A binder for this site on the PemK/MazF family toxin of Neglectibacter timonensis, part of a type II toxin-antitoxin system, faced a mixed surface. Helical glutamates and glutamines lay beside small nonpolar patches, flanked by loops bearing both charges. The problem was to cover that surface while giving its polar groups partners to replace the water they lost.

Target sequence: MIDVTIQTGDMYWCDLGAGGDSDKIRKMRPVIVVKCEQNSTLAHVVPLTGNPHKPRNLRHITIMGYGLHKPSTTLIEQVCLVEKASLNGRIGSIRGTEELEQILTCLAQYFSPDAA

Starting antibody Fv: VH: QVQLQESGPGLVKPSETLSLTCTVSGGSISSSKVISGWIRQPPGKGLEWIGSIDHRGKTNYNPSLKSRVTISVDTSKNQFSLKMNSMTAADTAVYYCARILFLALSKNGQPTISWVAYWGQGTLVTVSS VL: QSALTQPPSVSGAPGQRVAISCTGSSANINRRVRVHWYQQLPRTAPKLLIYGISLRRSGVPDRFSGSQSGTSASLVITGLQPEDEADYFCQSDDRNSNALVFGTGTKVTVL

The structures and binding changes described here were predicted by a computational model, and none was observed experimentally. H: and L: mark the binder's heavy and light chains, and residues without a prefix belong to the target. Numbering runs sequentially along each chain.

## Mutant 1: L:32 and L:57

Glycine in place of L:Arg32 and phenylalanine in place of L:Arg57 gave what was expected to be a much weaker binder than the starting design. No reliable complex emerged. L:Arg32 in CDR-L1 had held no lasting contact, whereas L:Arg57 in CDR-L2 had formed a salt bridge with Glu101. Phenylalanine cannot pair with a carboxylate, making it the likelier cause, though the changes were not separated.

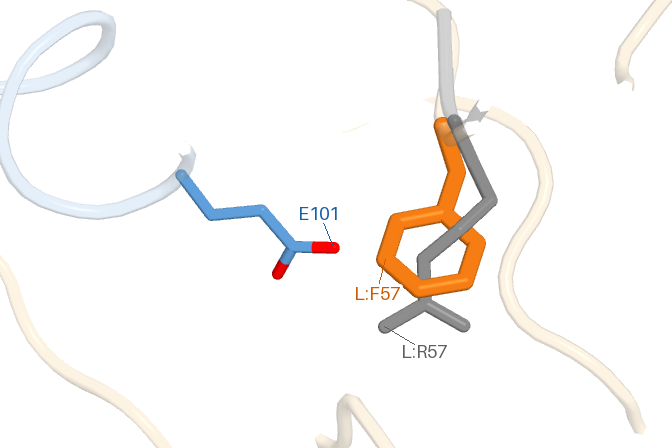
Phenylalanine in place of L:Arg57 near Glu101, laid onto the earlier pose, with the old side chain gray, the new one orange and target residues blue. Dashes in these pictures mark polar contacts in a single prediction; the description keeps to bonds found in a majority of the models.

## Mutant 2: H:99 and L:55

With histidine in place of H:Arg99 and isoleucine in place of L:Leu55, the modelled interaction got far weaker, and the binder's placement became uncertain. H:Arg99 in CDR-H3 had lain against Glu98 and paired with its charge, while L:Leu55 in CDR-L2 had rested on Leu104. Histidine is shorter and mostly neutral, and isoleucine branches nearer the backbone, so either contact could have suffered.

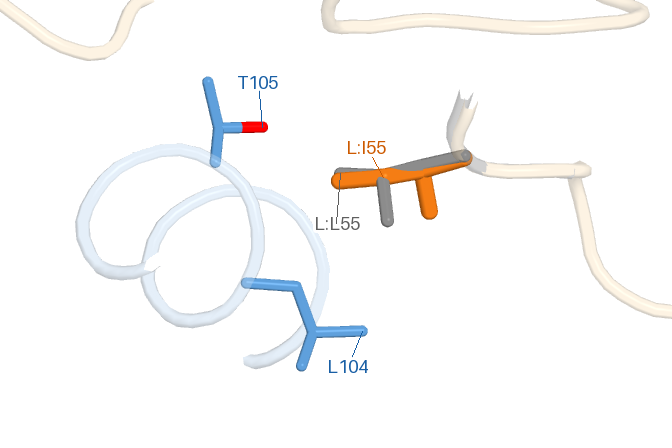
Isoleucine in place of L:Leu55 beside Leu104 and Thr105, laid onto the earlier pose.

## Mutant 3: H:104 and L:51

Glycine in place of H:Ala104, together with leucine in place of L:Tyr51, left predicted binding about level. In CDR-H3, glycine gave up alanine's contact with Arg59 and only grazed Leu58. The framework leucine kept tyrosine's contact with Glu101 and added Thr105, suggesting that an aromatic ring was dispensable there. Elsewhere, H:Lys33 settled against Glu99 and L:Arg57 against Glu101. The starting design was retained.

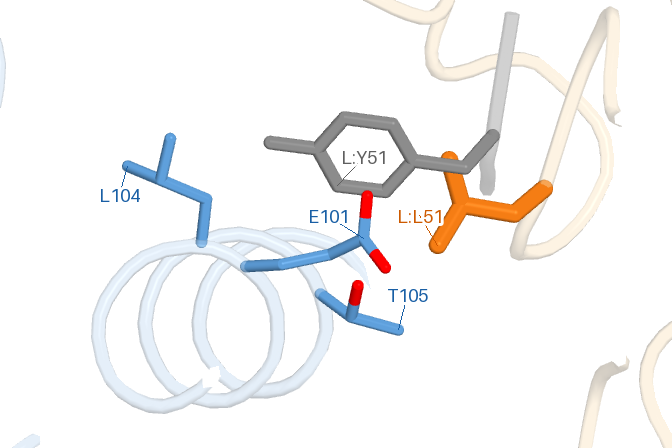
Leucine in place of L:Tyr51, with Glu101, Leu104 and Thr105.

## Mutant 4: H:101 and H:103

The mutant with isoleucine in place of H:Leu101 and phenylalanine in place of H:Leu103 came out far behind in the prediction. It had no dependable pose. Within CDR-H3, H:Leu101 had covered Glu98 and Glu101, and H:Leu103 had met Thr105, Cys106 and Gln109. Both replacements were still hydrophobic, so altered branching or extra bulk against the helix was a plausible cause.

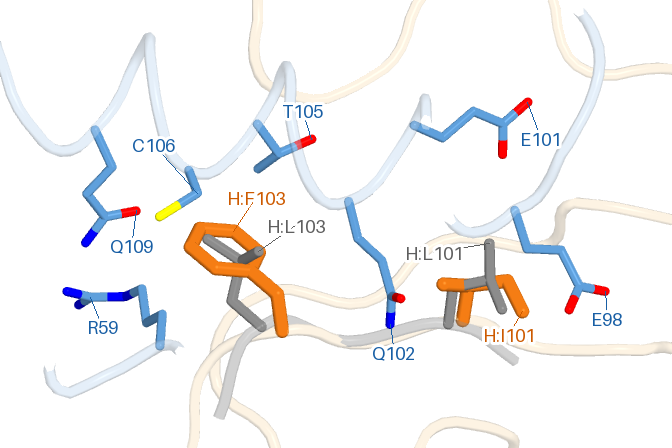
Phenylalanine in place of H:Leu103 and isoleucine in place of H:Leu101, with Arg59, Glu98, Glu101, Gln102, Thr105, Cys106 and Gln109.

## Mutant 5: L:57

Glutamate in place of L:Arg57 was expected to make a much weaker binder. The model could not place it with confidence. This lone substitution put a negative charge where arginine had paired with Glu101, presumably turning attraction into repulsion. Together with the first mutant, it suggested that Glu101 needed a positive partner here.

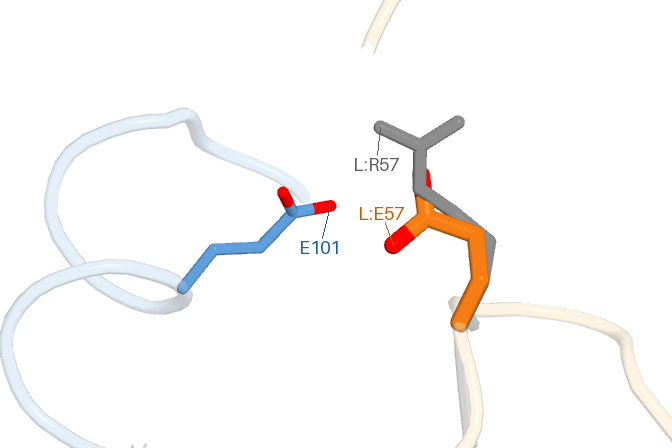
Glutamate in place of L:Arg57 near Glu101, laid onto the earlier pose.

## Mutant 6: H:103

With valine in place of H:Leu103, the modelled interaction got stronger. Valine kept the contacts with Thr105 and Cys106 and exchanged Gln109 for Gln102. H:Leu105 reached Leu58 and L:Arg31 formed a salt bridge with Asp114, although H:Leu101 left Glu101. The shorter side chain may have let the loop sit more comfortably against the helix. This mutant became the best design so far.

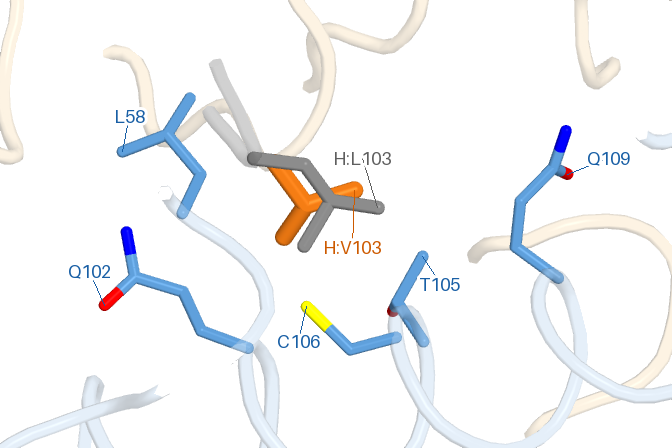
Valine in place of H:Leu103, with Leu58, Gln102, Thr105, Cys106 and Gln109.

## Mutant 7: L:55 and L:58

Lysine in place of L:Leu55 and glutamine in place of L:Ser58 made little difference to predicted binding. Leucine had rested on Leu104 and Thr105, whereas lysine merely brushed Leu104. The longer glutamine lay against Gly96, where serine had only skimmed Arg95 and Gly96. A loss and a gain within CDR-L2 may have cancelled, and neither substitution was kept.

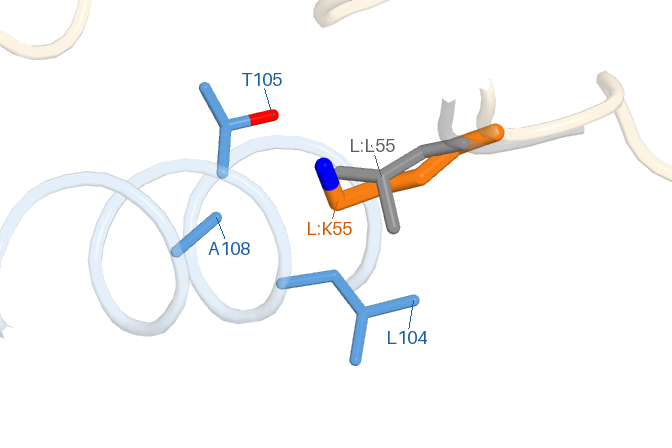
Lysine in place of L:Leu55, with Leu104, Thr105 and Ala108.

## Mutant 8: H:102 and H:104

Histidine in place of H:Phe102 and aspartate in place of H:Ala104 came out about even in the prediction. The hydrogen bond from H:102 to Gln102 survived, as it used the binder's backbone and needed no particular ring. Neither alanine nor aspartate held a stable contact from H:104. H:Leu105 picked up Gln109 and H:Ile113 picked up Thr105, but the pair was not carried forward.

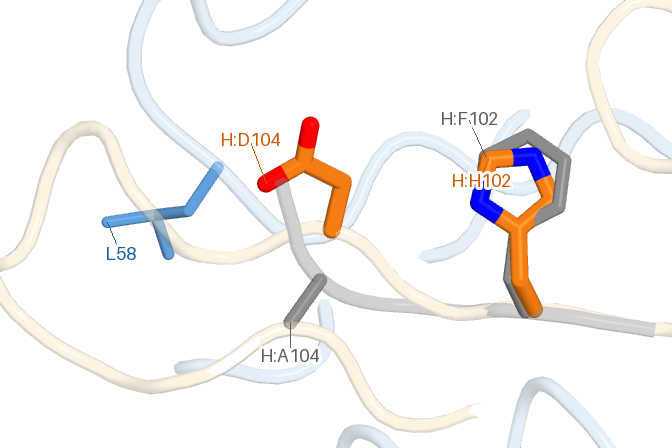
Histidine in place of H:Phe102 and aspartate in place of H:Ala104, with Leu58.

## Mutant 9: H:104 and L:32

Threonine in place of H:Ala104, with glycine in place of L:Arg32, was expected to give a stronger binder. Threonine reached Arg59, where alanine had lacked a steady partner. Arginine had only grazed Asp114, and glycine only grazed Gln109. H:Leu105 gained contact with Gln109, H:Ile113 with Thr105 and L:Arg34 with Ala108, while L:Arg31 lost its salt bridge to Asp114.

Threonine's modest extra bulk or glycine's flexibility could have helped, but neither was tested alone. Both were kept in the best design so far.

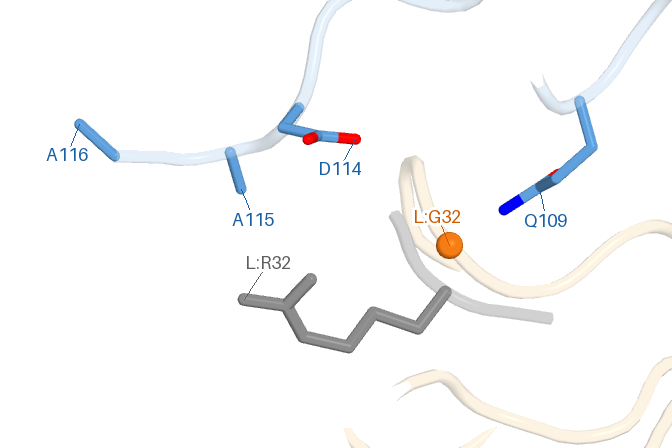
Glycine in place of L:Arg32, with Gln109, Asp114, Ala115 and Ala116.

## Mutant 10: H:104 and L:55

Arginine in place of H:Thr104 and serine in place of L:Leu55 made the modelled interaction much weaker. Arginine lost the contact with Arg59 and made only glancing ones with Leu58 and Gln109. Serine no longer reached Leu104, and L:Arg34 came away from Ala108. A positive charge near Arg59 and an uncovered hydrophobic patch were both possible costs.

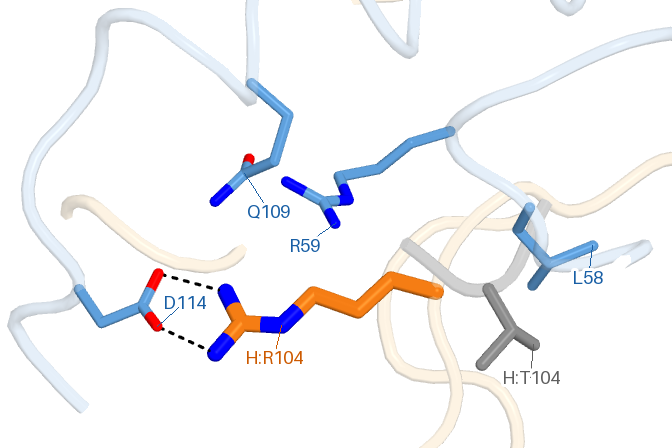
Arginine in place of H:Thr104, with Leu58, Arg59, Gln109 and Asp114.

## Mutant 11: L:51 and L:55

With tryptophan in place of L:Tyr51 and isoleucine in place of L:Leu55, the design fell far behind in the prediction. Yet tryptophan stayed against Glu101 and added hydrogen bonds to its backbone and to Thr105, while isoleucine still met Leu104. Contacts also grew elsewhere, including H:Leu105 with Arg59. These contacts did not explain the loss. Isoleucine at L:55 had also featured in the second mutant, making it a suspect, though an unproven one.

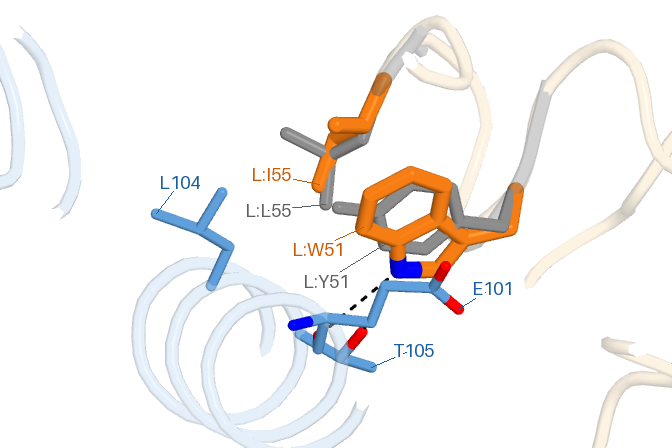
Tryptophan in place of L:Tyr51 and isoleucine in place of L:Leu55, with Glu101, Leu104 and Thr105.

## Mutant 12: H:99 and H:113

Lysine in place of H:Arg99 and valine in place of H:Ile113 were expected to yield a weaker binder. Lysine preserved the salt bridge and also lay against Glu98, and valine touched Thr105 and Gln109 as isoleucine had. No lost contact accounted for the decline. Arginine's broader hydrogen bonding or isoleucine's extra carbon may have mattered in CDR-H3.

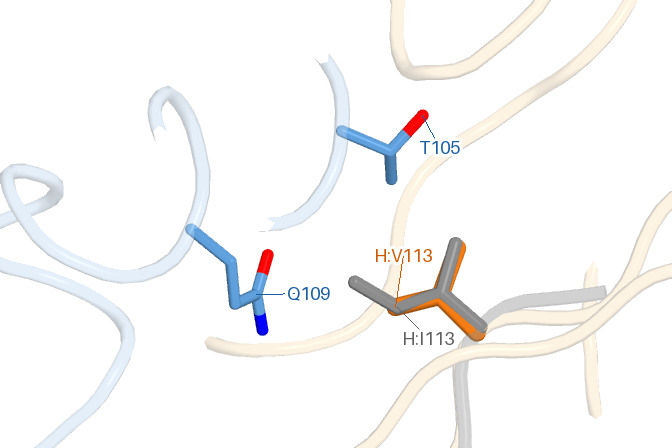
Valine in place of H:Ile113, with Thr105 and Gln109.

## Mutant 13: H:115

Lysine in place of H:Trp115 left the modelled interaction far weaker. No trustworthy pose was found. This CDR-H3 tryptophan had spread across Glu101, Gln102 and Thr105 while hydrogen bonding to Glu101. Lysine offered a complementary charge, but its thin, flexible chain apparently could not replace a broad, rigid ring.

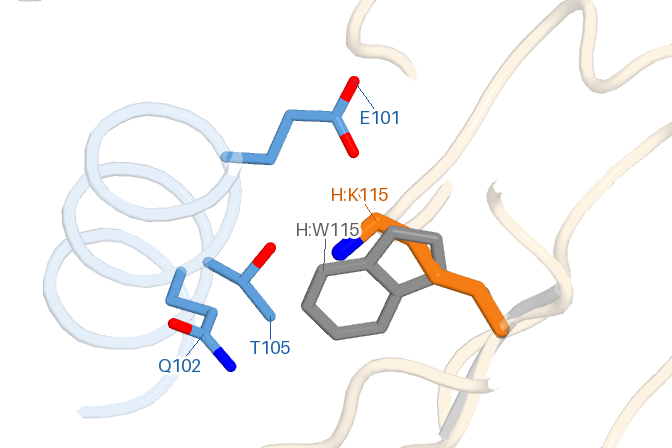
Lysine in place of H:Trp115, laid onto the earlier pose, with Glu101, Gln102 and Thr105.

## Mutant 14: L:33 and L:34

Alanine in place of L:Val33 and leucine in place of L:Arg34 came out ahead in the prediction. Neither residue at L:33 held a contact. Arginine had touched Ala108 and hydrogen bonded to its backbone, Gln109 and Ser112, whereas leucine simply rested on Gln109. L:Arg31 gained a backbone hydrogen bond to Gln109 but approached the like-charged Arg59. H:Leu105 met Arg59, and H:Val103 left Thr105.

Leucine costs less to bury than arginine, which may have outweighed the lost bonds, though alanine could also have reshaped CDR-L1. The pair went forward in the best design so far.

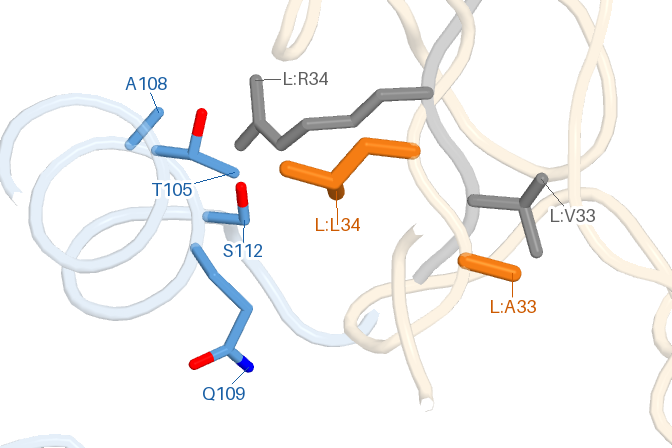
Leucine in place of L:Arg34 and alanine in place of L:Val33, with Thr105, Ala108, Gln109 and Ser112.

## Mutant 15: H:103 and L:55

With tyrosine in place of H:Val103 and valine in place of L:Leu55, the modelled interaction got weaker. Tyrosine kept Cys106 but traded Gln102 for Arg59. Valine stayed on Leu104, and L:Arg31 gained Pro113. As with phenylalanine earlier, a ring may have been too large at H:103, but the change at L:55 could equally have contributed.

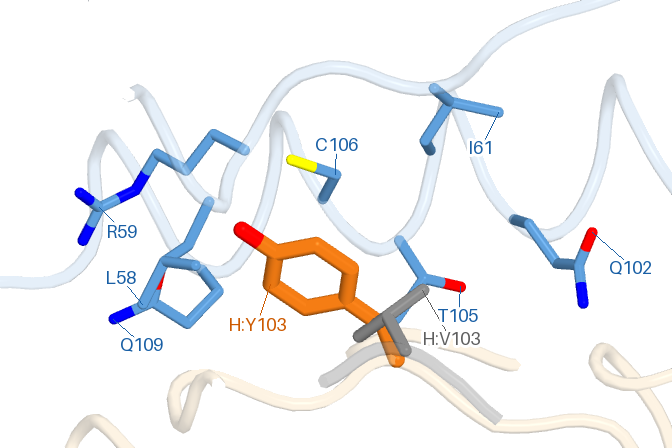
Tyrosine in place of H:Val103, with Leu58, Arg59, Ile61, Gln102, Thr105, Cys106 and Gln109.

## Mutant 16: L:30 and L:31

Glycine in place of L:Asn30 and alanine in place of L:Arg31 left predicted binding essentially unchanged. L:30 had no partner before or after. Alanine lost all of arginine's contacts, including hydrogen bonds with Gln109, Tyr110 and Ser112 and a salt bridge with Asp114. Relief of repulsion from Arg59 may have compensated, or these bonds near the target's tail may have been worth little. Neither substitution was adopted.

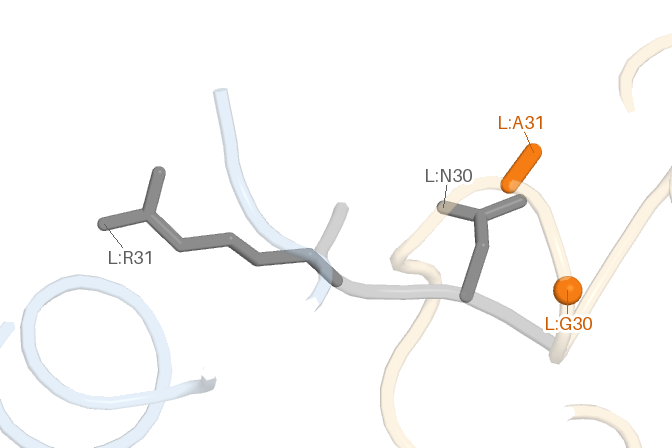
Alanine in place of L:Arg31 and glycine in place of L:Asn30, with the old binder laid onto the new pose and no target residue near enough to draw.

## Mutant 17: H:107 and L:100

Glutamate in place of H:Lys107 and isoleucine in place of L:Leu100 finished roughly level in the prediction. In CDR-H3, lysine had skimmed Leu58 and glutamate skimmed Arg56, while L:100 in CDR-L3 remained without a partner. H:Leu105 lost Arg59 and H:Ile113 lost Thr105. Both substituted positions seemed too peripheral to matter much, and the pair was not kept.

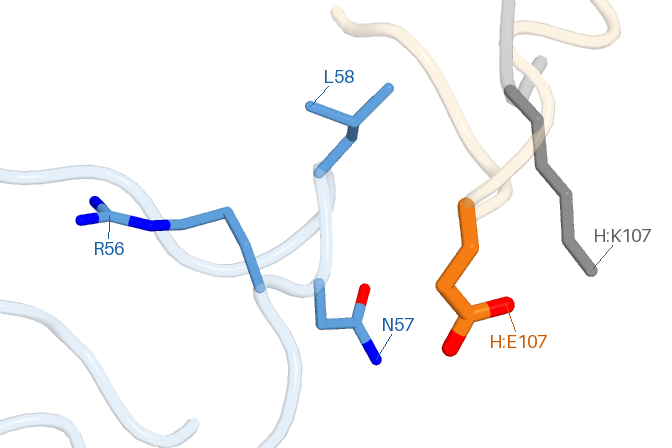
Glutamate in place of H:Lys107, with Arg56, Asn57 and Leu58.

## What the predictions favored

Mutant 14 was the best design overall, carrying H:Val103, H:Thr104, L:Gly32, L:Ala33 and L:Leu34. It was expected to be a much stronger binder than the starting design, with moderate confidence in its modelled interface.

Final design: VH: QVQLQESGPGLVKPSETLSLTCTVSGGSISSSKVISGWIRQPPGKGLEWIGSIDHRGKTNYNPSLKSRVTISVDTSKNQFSLKMNSMTAADTAVYYCARILFVTLSKNGQPTISWVAYWGQGTLVTVSS VL: QSALTQPPSVSGAPGQRVAISCTGSSANINRGALVHWYQQLPRTAPKLLIYGISLRRSGVPDRFSGSQSGTSASLVITGLQPEDEADYFCQSDDRNSNALVFGTGTKVTVL

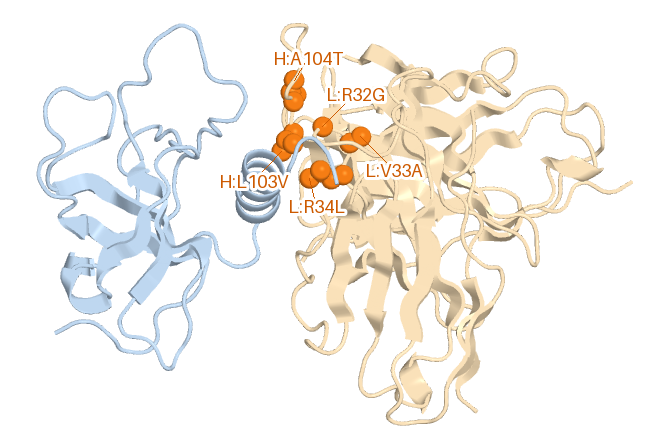
The whole final complex, with the target pale blue, the binder pale orange and side chains that differ from the start as orange spheres.

The predictions favored positive partners for the helical glutamates, with arginine at L:57 for Glu101 and, less directly shown, at H:99 for Glu98. They favored tryptophan at H:115 across Glu101, Gln102 and Thr105, and compact valine at H:103 against Gln102 and Cys106. H:Lys33 and H:Tyr118 also held the interface, at Thr62 and Gln102 and at Glu98 respectively, but were never varied.

Around this core, the favored design used nonpolar cover: H:Leu101 on the glutamates, L:Leu55 on Leu104, and L:Leu34, H:Leu105 and H:Ile113 around Gln109. Threonine at H:104 and the CDR-L1 substitutions had support only in pairs, and the polar network of L:Arg31 appeared expendable.

The clearest things to avoid were glutamate at L:57 and lysine at H:115. Paired substitutions also cast doubt on aromatic rings at H:103, arginine at H:104, tryptophan at L:51, and serine or beta-branched residues at L:55. Beyond the glutamate pairings, the predictions appeared to favor side chains of fitting size and shape over additional hydrogen bonds.